Sequence changes in a nanobody designed against a bacterial DUF1579 protein

The target is a bacterial DUF1579 domain-containing protein: MITLLFTTSLVQASQTPACNTEQHRAFDFWLGNWQVFKADGSLAGSNRISLAQNGCVLTEQYRTPGGFNGQSLNMFDSNRGLWHQTWVDNSGSLLLLEGNIVDNDMLLSGAITTAEGEVQQQRIRWTPNQDGSIRQHWQAQMADGNWVTLFDGLYKKVADHNKEGN

Starting nanobody (numbered sequentially, not by an antibody scheme): QVQLVESGGGLVQAGGSLRLSCAASGLTLDRYANGWFRQAPGKEREFVAAIDRDGSTDYADSVKGRFTISRDNSKNTQYLQMNSLKPEDTAVYYCAAGRGGPFGGFFWFLYWGQGTQVTVSS

Predicted complex (target, then binder):
């Protein structure tokens, strides 16, 4: 005797999720648990990048040995066709960045305005390398138009500690 | 109006020492991360040292152990003590103030000095 069961839930499971486009997955190379190294090879901190909100948001949790830490929310704003990051941290900083993939890199930029009205442009480039590492290159623009590197870091994946029974 | 003014640069023989000062007006330095950058001819401006609001410090590898950043809040002044100087340390040195962490993380250097020349002869 073969019983055929049909469930109405299969019809709903086939519907398109809100954030499943190629543009929404463009920053997925950043997902994971990372150690972040400075250009001199010393440890800068650790970073956990996770999907949230049914894949519509990438969250960042950045920590350092010295107690600086921060968070970001990252999303593709389909109405404007741009990626957006909001960064906040325990020093009271706010950074708002927008941009998109350029070739294989994520390139985000934004302006910081001082209390006196001076504007400084910032840009951050994430480059996924062939070996699975990521370069994060962060620059600020000087008044003469030249760029200064504020951070040049290398992300290396770490083993997922949850697989080790913790 | 915010100003950061460097002083203490000059000519020094290799192996010598200099102390740079950066006096601030129009802001209170201990409410910001403070830092030093340098630019040699034909090169990009590079990070040298930072001190955060809690006193935590960070240094470029090329200067670690030789340079010391400090702050005197009563004088609203930051300092860079440079020991065991090398010809490769020859550059214009800029002080800066901003937000962010001291471990080369996300520094927001918003205010910059006009620079002081350091020349290290062999």
């Amino acid at each position: 005797m073969i019983t055929l069961l049909f469930t109405t839930s299969l019809v709903q499971a086939s519907q398109t999720p809100a954030c499943n486009t190629e543009q929404h997955r463009a920053f997925d190379f950043w997902l994971g648990n990372w150690q972040v190294f400075k250009a001199d090879g010393s440890l800068a901190g650790s970073n956990r990048i996770s999907l949230a909100q049914n894949g519509c948001v990438l969250t960042e949790q950045y920590r350092t040995p010295g107690g600086f830490n921060g968070q970001s929310l990252n999303m593709f704003d389909s109405n404007r066709g741009l990626w957006h990051q909001t960064w906040v941290d325990n020093s009271g900083s706010l950074l708002l960045l927008e941009g998109n993939i350029v070739d294989n890199d994520m390139l985000l930029s934004g302006a910081i305005t001082t209390a006196e009205g001076e504007v400084q442009q910032q840009r951050i480039r994430w480059t996924p390398n062939q070996d699975g590492s990521i370069r994060q290159h962060w620059q600020a623009q000087m008044a003469d138009g030249n760029w200064v590197t504020l951070f040049d870091g290398l992300y290396k994946k770490v083993a997922d500690h949850n697989k080790e029974g913790n | 109006q915010v100003q950061l003014v460097e002083s203490g640069g000059g000519l020094v023989q290799a192996g010598g020492s200099l102390r740079l000062s950066c006096a601030a007006s129009g802001l209170t330095l201990d409410r910001y991360a403070n830092g030093w950058f340098r630019q040699a001819p034909g090169k990009e401006r590079e990070f040298v040292a930072a001190i955060d609001r809690d006193g935590s410090t960070d240094y470029a590898d090329s200067v670690k152990g030789r340079f010391t950043i400090s702050r005197d809040n009563s004088k609203n002044t930051q300092y860079l003590q440079m020991n065991s100087l090398k010809p490769e340390d020859t550059a214009v040195y800029y002080c800066a103030a901003g937000r962010g962490g001291p471990f080369g993380g996300f520094f927001w250097f918003l205010y910059w000095g006009q620079g002081t020349q350091v020349t290290v002869s062999s």

All structures and binding effects are model predictions, and experiments might show otherwise.

Variant 1. G105D and F109Y alter CDR3 of the starting design, the initial reference, whose placement on the target is too uncertain to assign contacts. With these changes, predicted binding suffers. The variant cannot be placed reliably either, so contacts offer no explanation.

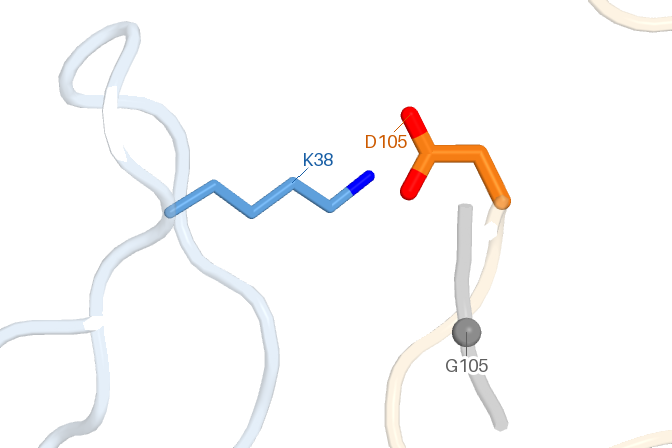
G105D near target K38, with the old binder laid onto the new pose (old side chain gray, new orange, target residues blue). In every panel, a dashed line is a polar contact in that particular model; the text counts only contacts that most of the models share.

Variant 2. G26N in CDR1 and Y111W in CDR3 replace residues with no established partners. Their predicted effect on binding is detrimental. The binding mode stays unresolved, as does the cause.

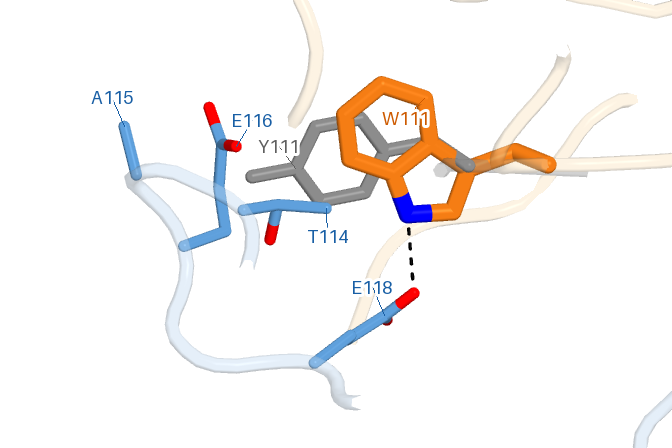
Y111W with target T114, A115, E116 and E118.

Variant 3. R99Y and G105F put aromatic rings at CDR3 positions whose contacts are unknown. As a result, predicted affinity falls. No dependable structure emerges to show why.

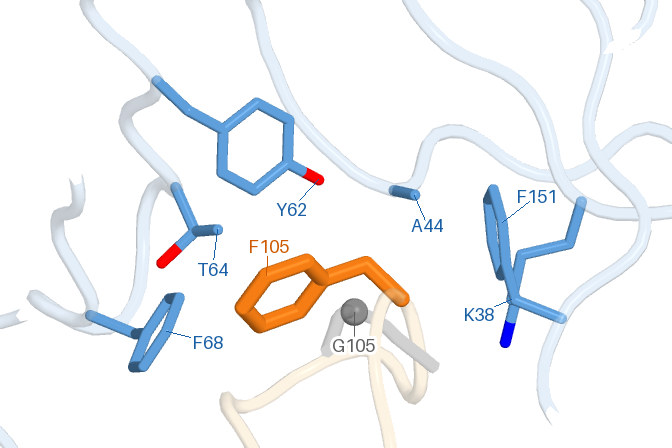
G105F with target K38, A44, Y62, T64, F68 and F151.

Variant 4. G100Y and L110Y introduce tyrosines into CDR3, again at positions without assigned contacts. The pair appears to impair modelled binding. The nanobody's placement remains uncertain, leaving the loss unexplained.

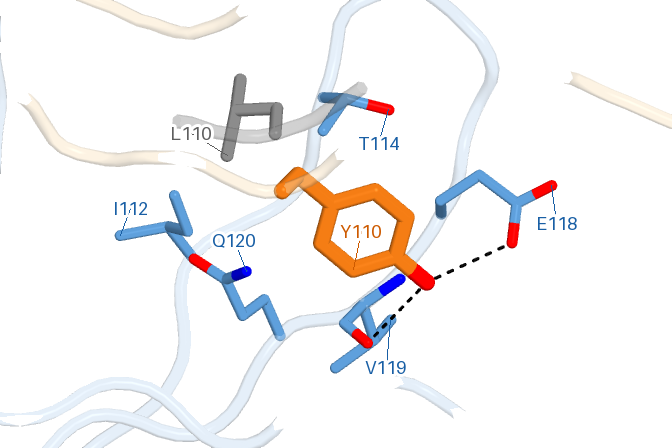
L110Y with target I112, T114, E118, V119 and Q120.

Variant 5. D58K reverses the charge of a CDR2 residue whose partners are undefined. With this change, computed binding suffers. The position may prefer a negative charge, but neither design has a reliable pose to support that inference.

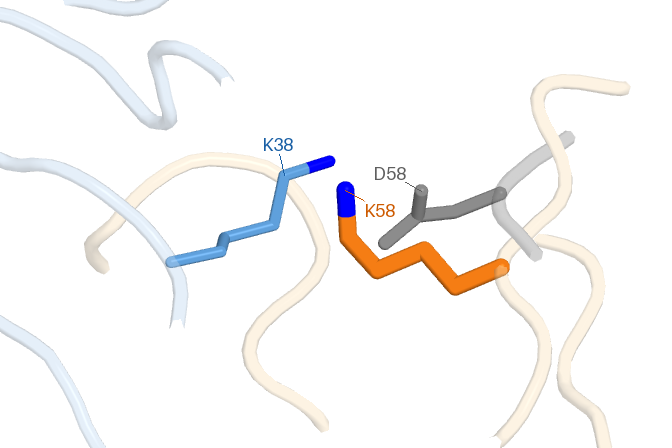
D58K with target K38.

Variant 6. R99S swaps a CDR3 arginine, its contacts unknown, for a small polar residue. The predicted effect on binding is about neutral, and the reference stands. Binder S99 grazes target S93, apparently too lightly to matter.

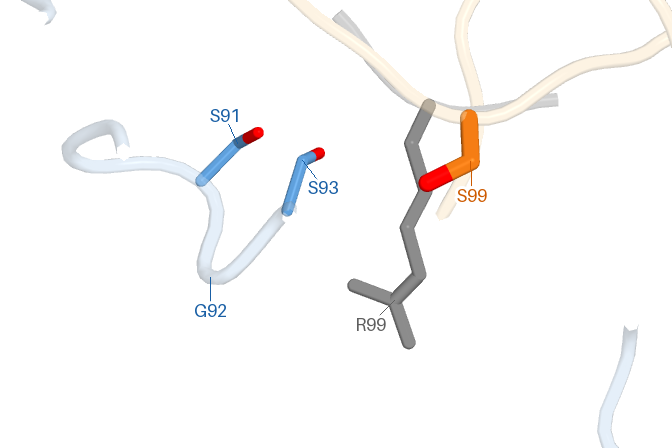
R99S with target S91, G92 and S93.

Variant 7. G26R in CDR1 and R99K in CDR3 replace residues with no assigned contacts. As a result, predicted affinity is gained, and this variant becomes the reference. Binder K99 lightly meets target S91, G92 and S93, while R26 finds no consistent partner. Lysine may suit this small polar patch, although the two changes cannot be separated.

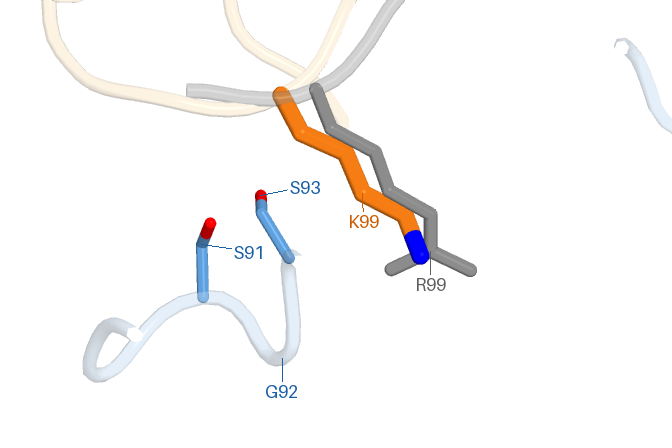
R99K with target S91, G92 and S93.

Variant 8. G104T and G105Y enlarge adjacent CDR3 glycines. The backbone of G104 hydrogen-bonds to target Y62, and G105 skims target Y62, W138 and F151. The changes appear to impair predicted binding severely. The variant loses its well-defined placement, perhaps because the loop needs glycine's small size or backbone freedom here.

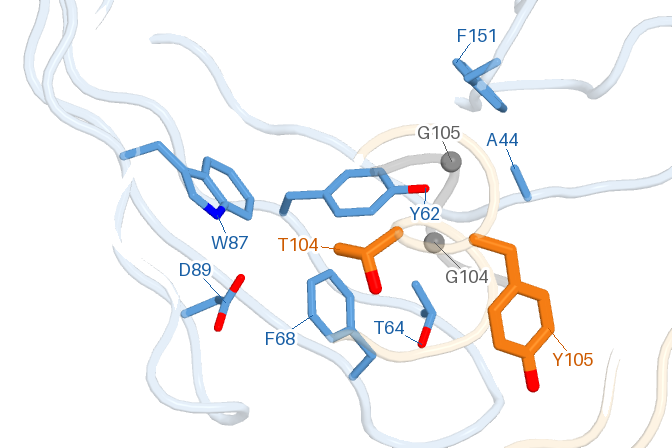
G104T and G105Y laid onto the earlier design's pose, with target A44, Y62, T64, F68, W87, D89 and F151.

Variant 9. W108L shrinks a CDR3 residue that rests against target W87, S93, L95, I112 and W138 and hydrogen-bonds to S93. Here predicted binding improves greatly, and the change is kept. Binder L108 lies against target Q122 and W138, and binder F106 gains packing with target F151. Leucine probably lets the loop settle better on this hydrophobic surface, outweighing the lost hydrogen bond.

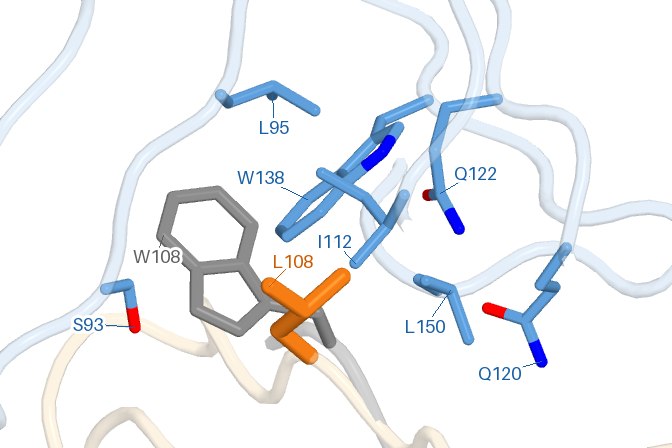
W108L with target S93, L95, I112, Q120, Q122, W138 and L150.

Variant 10. P102G and F106H both lie in CDR3, where P102 has no persistent target contact and F106 sits among target Y62, F68, W87, W138 and F151. The modelled effect on binding is favorable, and both are carried forward. Binder H106 hydrogen-bonds to target Y62 and packs with it and F151, while G102 brushes target T64 and F68. Binder F103 and L110 lose their packing against target G66 and T114, respectively. The gain may reflect histidine's polar ring, a freer backbone, or both.

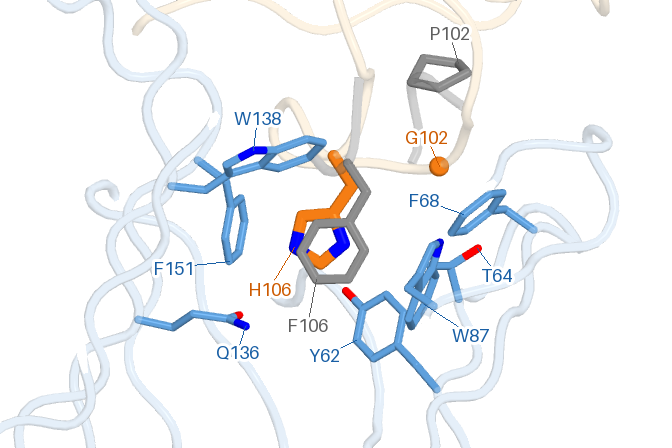
F106H and P102G with target Y62, T64, F68, W87, Q136, W138 and F151.

Variant 11. S56I in CDR2 accompanies F103G and F107Y in CDR3. Binder S56 has no stable partner, F103 leans on target P65, and F107 grazes target W138 and L150. As a result of these changes, computed affinity rises, and all three enter the reference. Binder I56 packs against target G66, G103 skims target K38, L43 and A44, and Y107 keeps the same light contacts. Elsewhere, binder K99 settles onto target S91 and S93 and binder W112 hydrogen-bonds to target Q120, though binder F109 loses packing with target L150. The interface seems to reseat, and no single change can be credited.

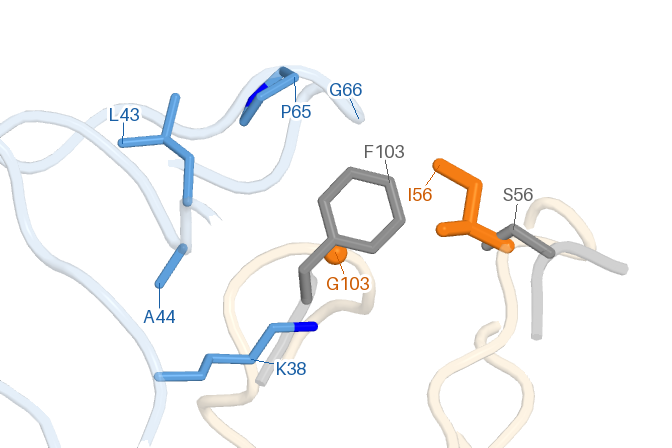
F103G and S56I with target K38, L43, A44, P65 and G66.

Variant 12. D58Q in CDR2 is combined with G101I and F109L in CDR3. Binder D58 forms a salt bridge with target K38, G101 brushes target F68, and the F109 backbone hydrogen-bonds to target Q120. The set appears to weaken predicted binding sharply. No reliable placement remains. Losing the salt bridge is a plausible cause, consistent with D58K, but either CDR3 change could contribute.

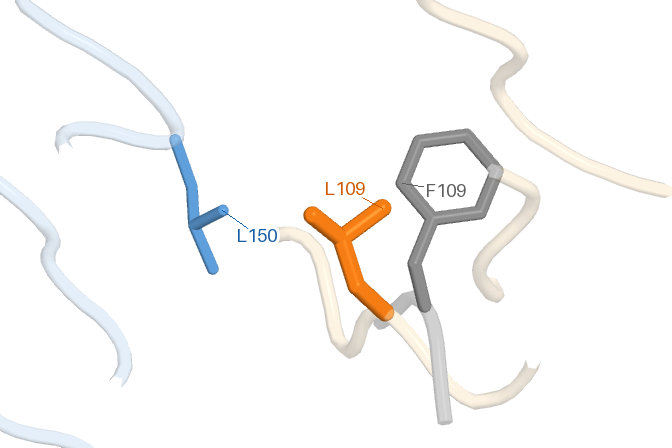
F109L with target L150.

Variant 13. H106F and L108W restore two starting CDR3 residues. Binder H106 hydrogen-bonds to target Y62 and contacts its ring, F68, W138 and F151, while L108 sits against target L95, I112 and W138. With these reversions, predicted binding suffers greatly. Binder F106 packs with target F68, W87, W138 and F151 but lacks the bond to Y62, and W108 meets target S93, I112 and W138. Binder L110 gains target T114, whereas K99 loses its packing with target S93 and W112 its bond to target Q120. Together with variant 9, this suggests that tryptophan is too bulky here; the missing histidine may add to the cost.

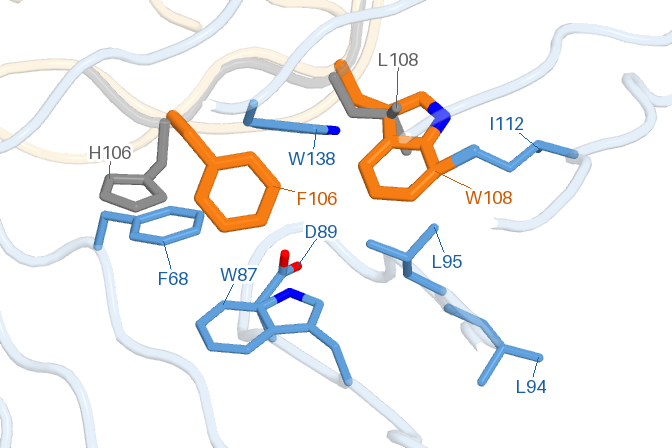
L108W and H106F with target F68, W87, D89, L94, L95, I112 and W138.

Variant 14. K99Q and G104I alter CDR3. Binder K99 lies along target S91, G92 and S93 and hydrogen-bonds to the G92 backbone, while G104 lightly meets target A44, Y62, T64 and F151. The expected effect on binding is detrimental. Binder Q99 retains only target S93, and I104 presses on target A44 and P65. Binder H106 loses packing with target W138, and W112 its bond to target Q120. Glutamine's shorter reach or displacement of the loop by isoleucine could be responsible.

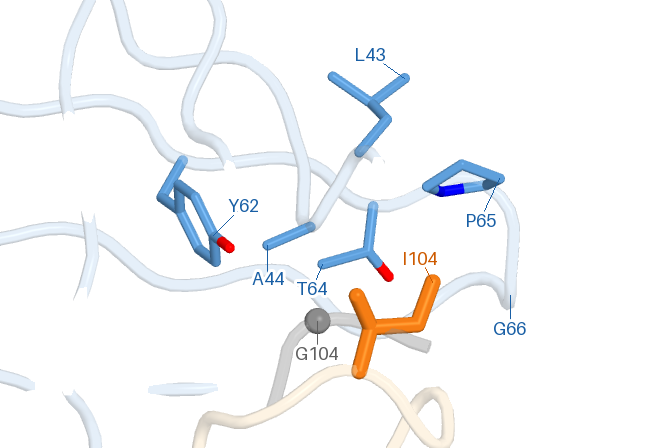
G104I with target L43, A44, Y62, T64, P65 and G66.

Variant 15. G105W and L110Q change CDR3, where G105 grazes target L150 and F151 and L110 rests on target I112. As a result, much predicted affinity is lost. Binder W105 hydrogen-bonds to target Y62 and packs with it, Q136 and F151, and Q110 still meets target I112. However, binder K99, H106 and W112 lose their respective interactions with target S91, F151 and Q120. The indole may crowd out existing contacts, although L110Q could share the blame.

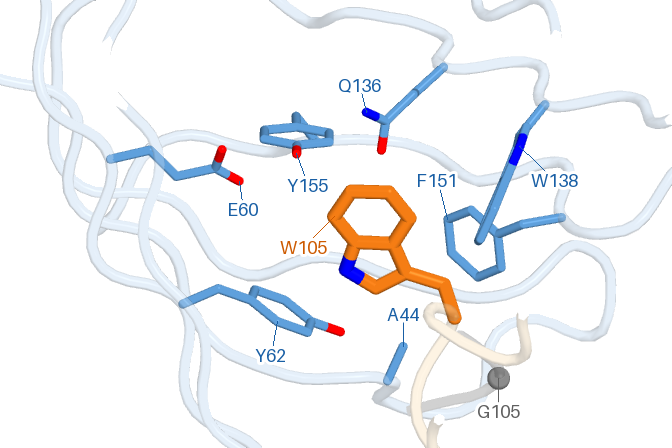
G105W with target A44, E60, Y62, Q136, W138, F151 and Y155.

The best design is variant 11, carrying G26R, S56I, R99K, P102G, F103G, F106H, F107Y and W108L. It is predicted to bind far better than the start, and its interface is modelled with confidence.

Final sequence: QVQLVESGGGLVQAGGSLRLSCAASRLTLDRYANGWFRQAPGKEREFVAAIDRDGITDYADSVKGRFTISRDNSKNTQYLQMNSLKPEDTAVYYCAAGKGGGGGGHYLFLYWGQGTQVTVSS

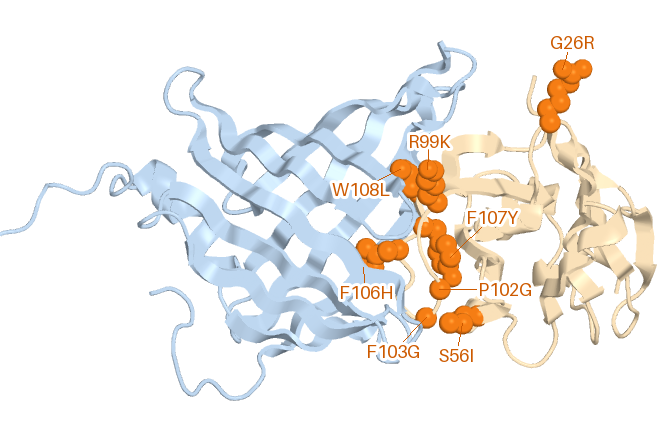
The final complex, with the target pale blue, the binder pale orange and side chains that differ from the start as orange spheres.

The predictions favor an interface carried mainly by CDR3. The clearest preference is for leucine over tryptophan at binder position 108, against target L95, I112 and W138. Less directly, since they arrive with other changes, the predictions support a hydrogen-bonding ring at 106, among target Y62, F68, W138 and F151, and lysine at 99, along target S91 to S93. The backbones of binder G100 and F109 bond to target S91 and Q120, while binder L110 and Y111 cover target I112 and T114.

In CDR2, the favored design keeps an acid at 58 opposite target K38 and places isoleucine at 56 against target G66. Its framework residues F37, R45 and W112 cover target M142 and V148, with W112 also bonding to target Q120.

The predictions disfavor replacing binder D58 or enlarging the glycines at 100, 101, 104 and 105, although each glycine is changed only alongside another residue. Added bulk in this loop is best avoided where it makes new contacts at the expense of those formed by binder K99, H106 and W112.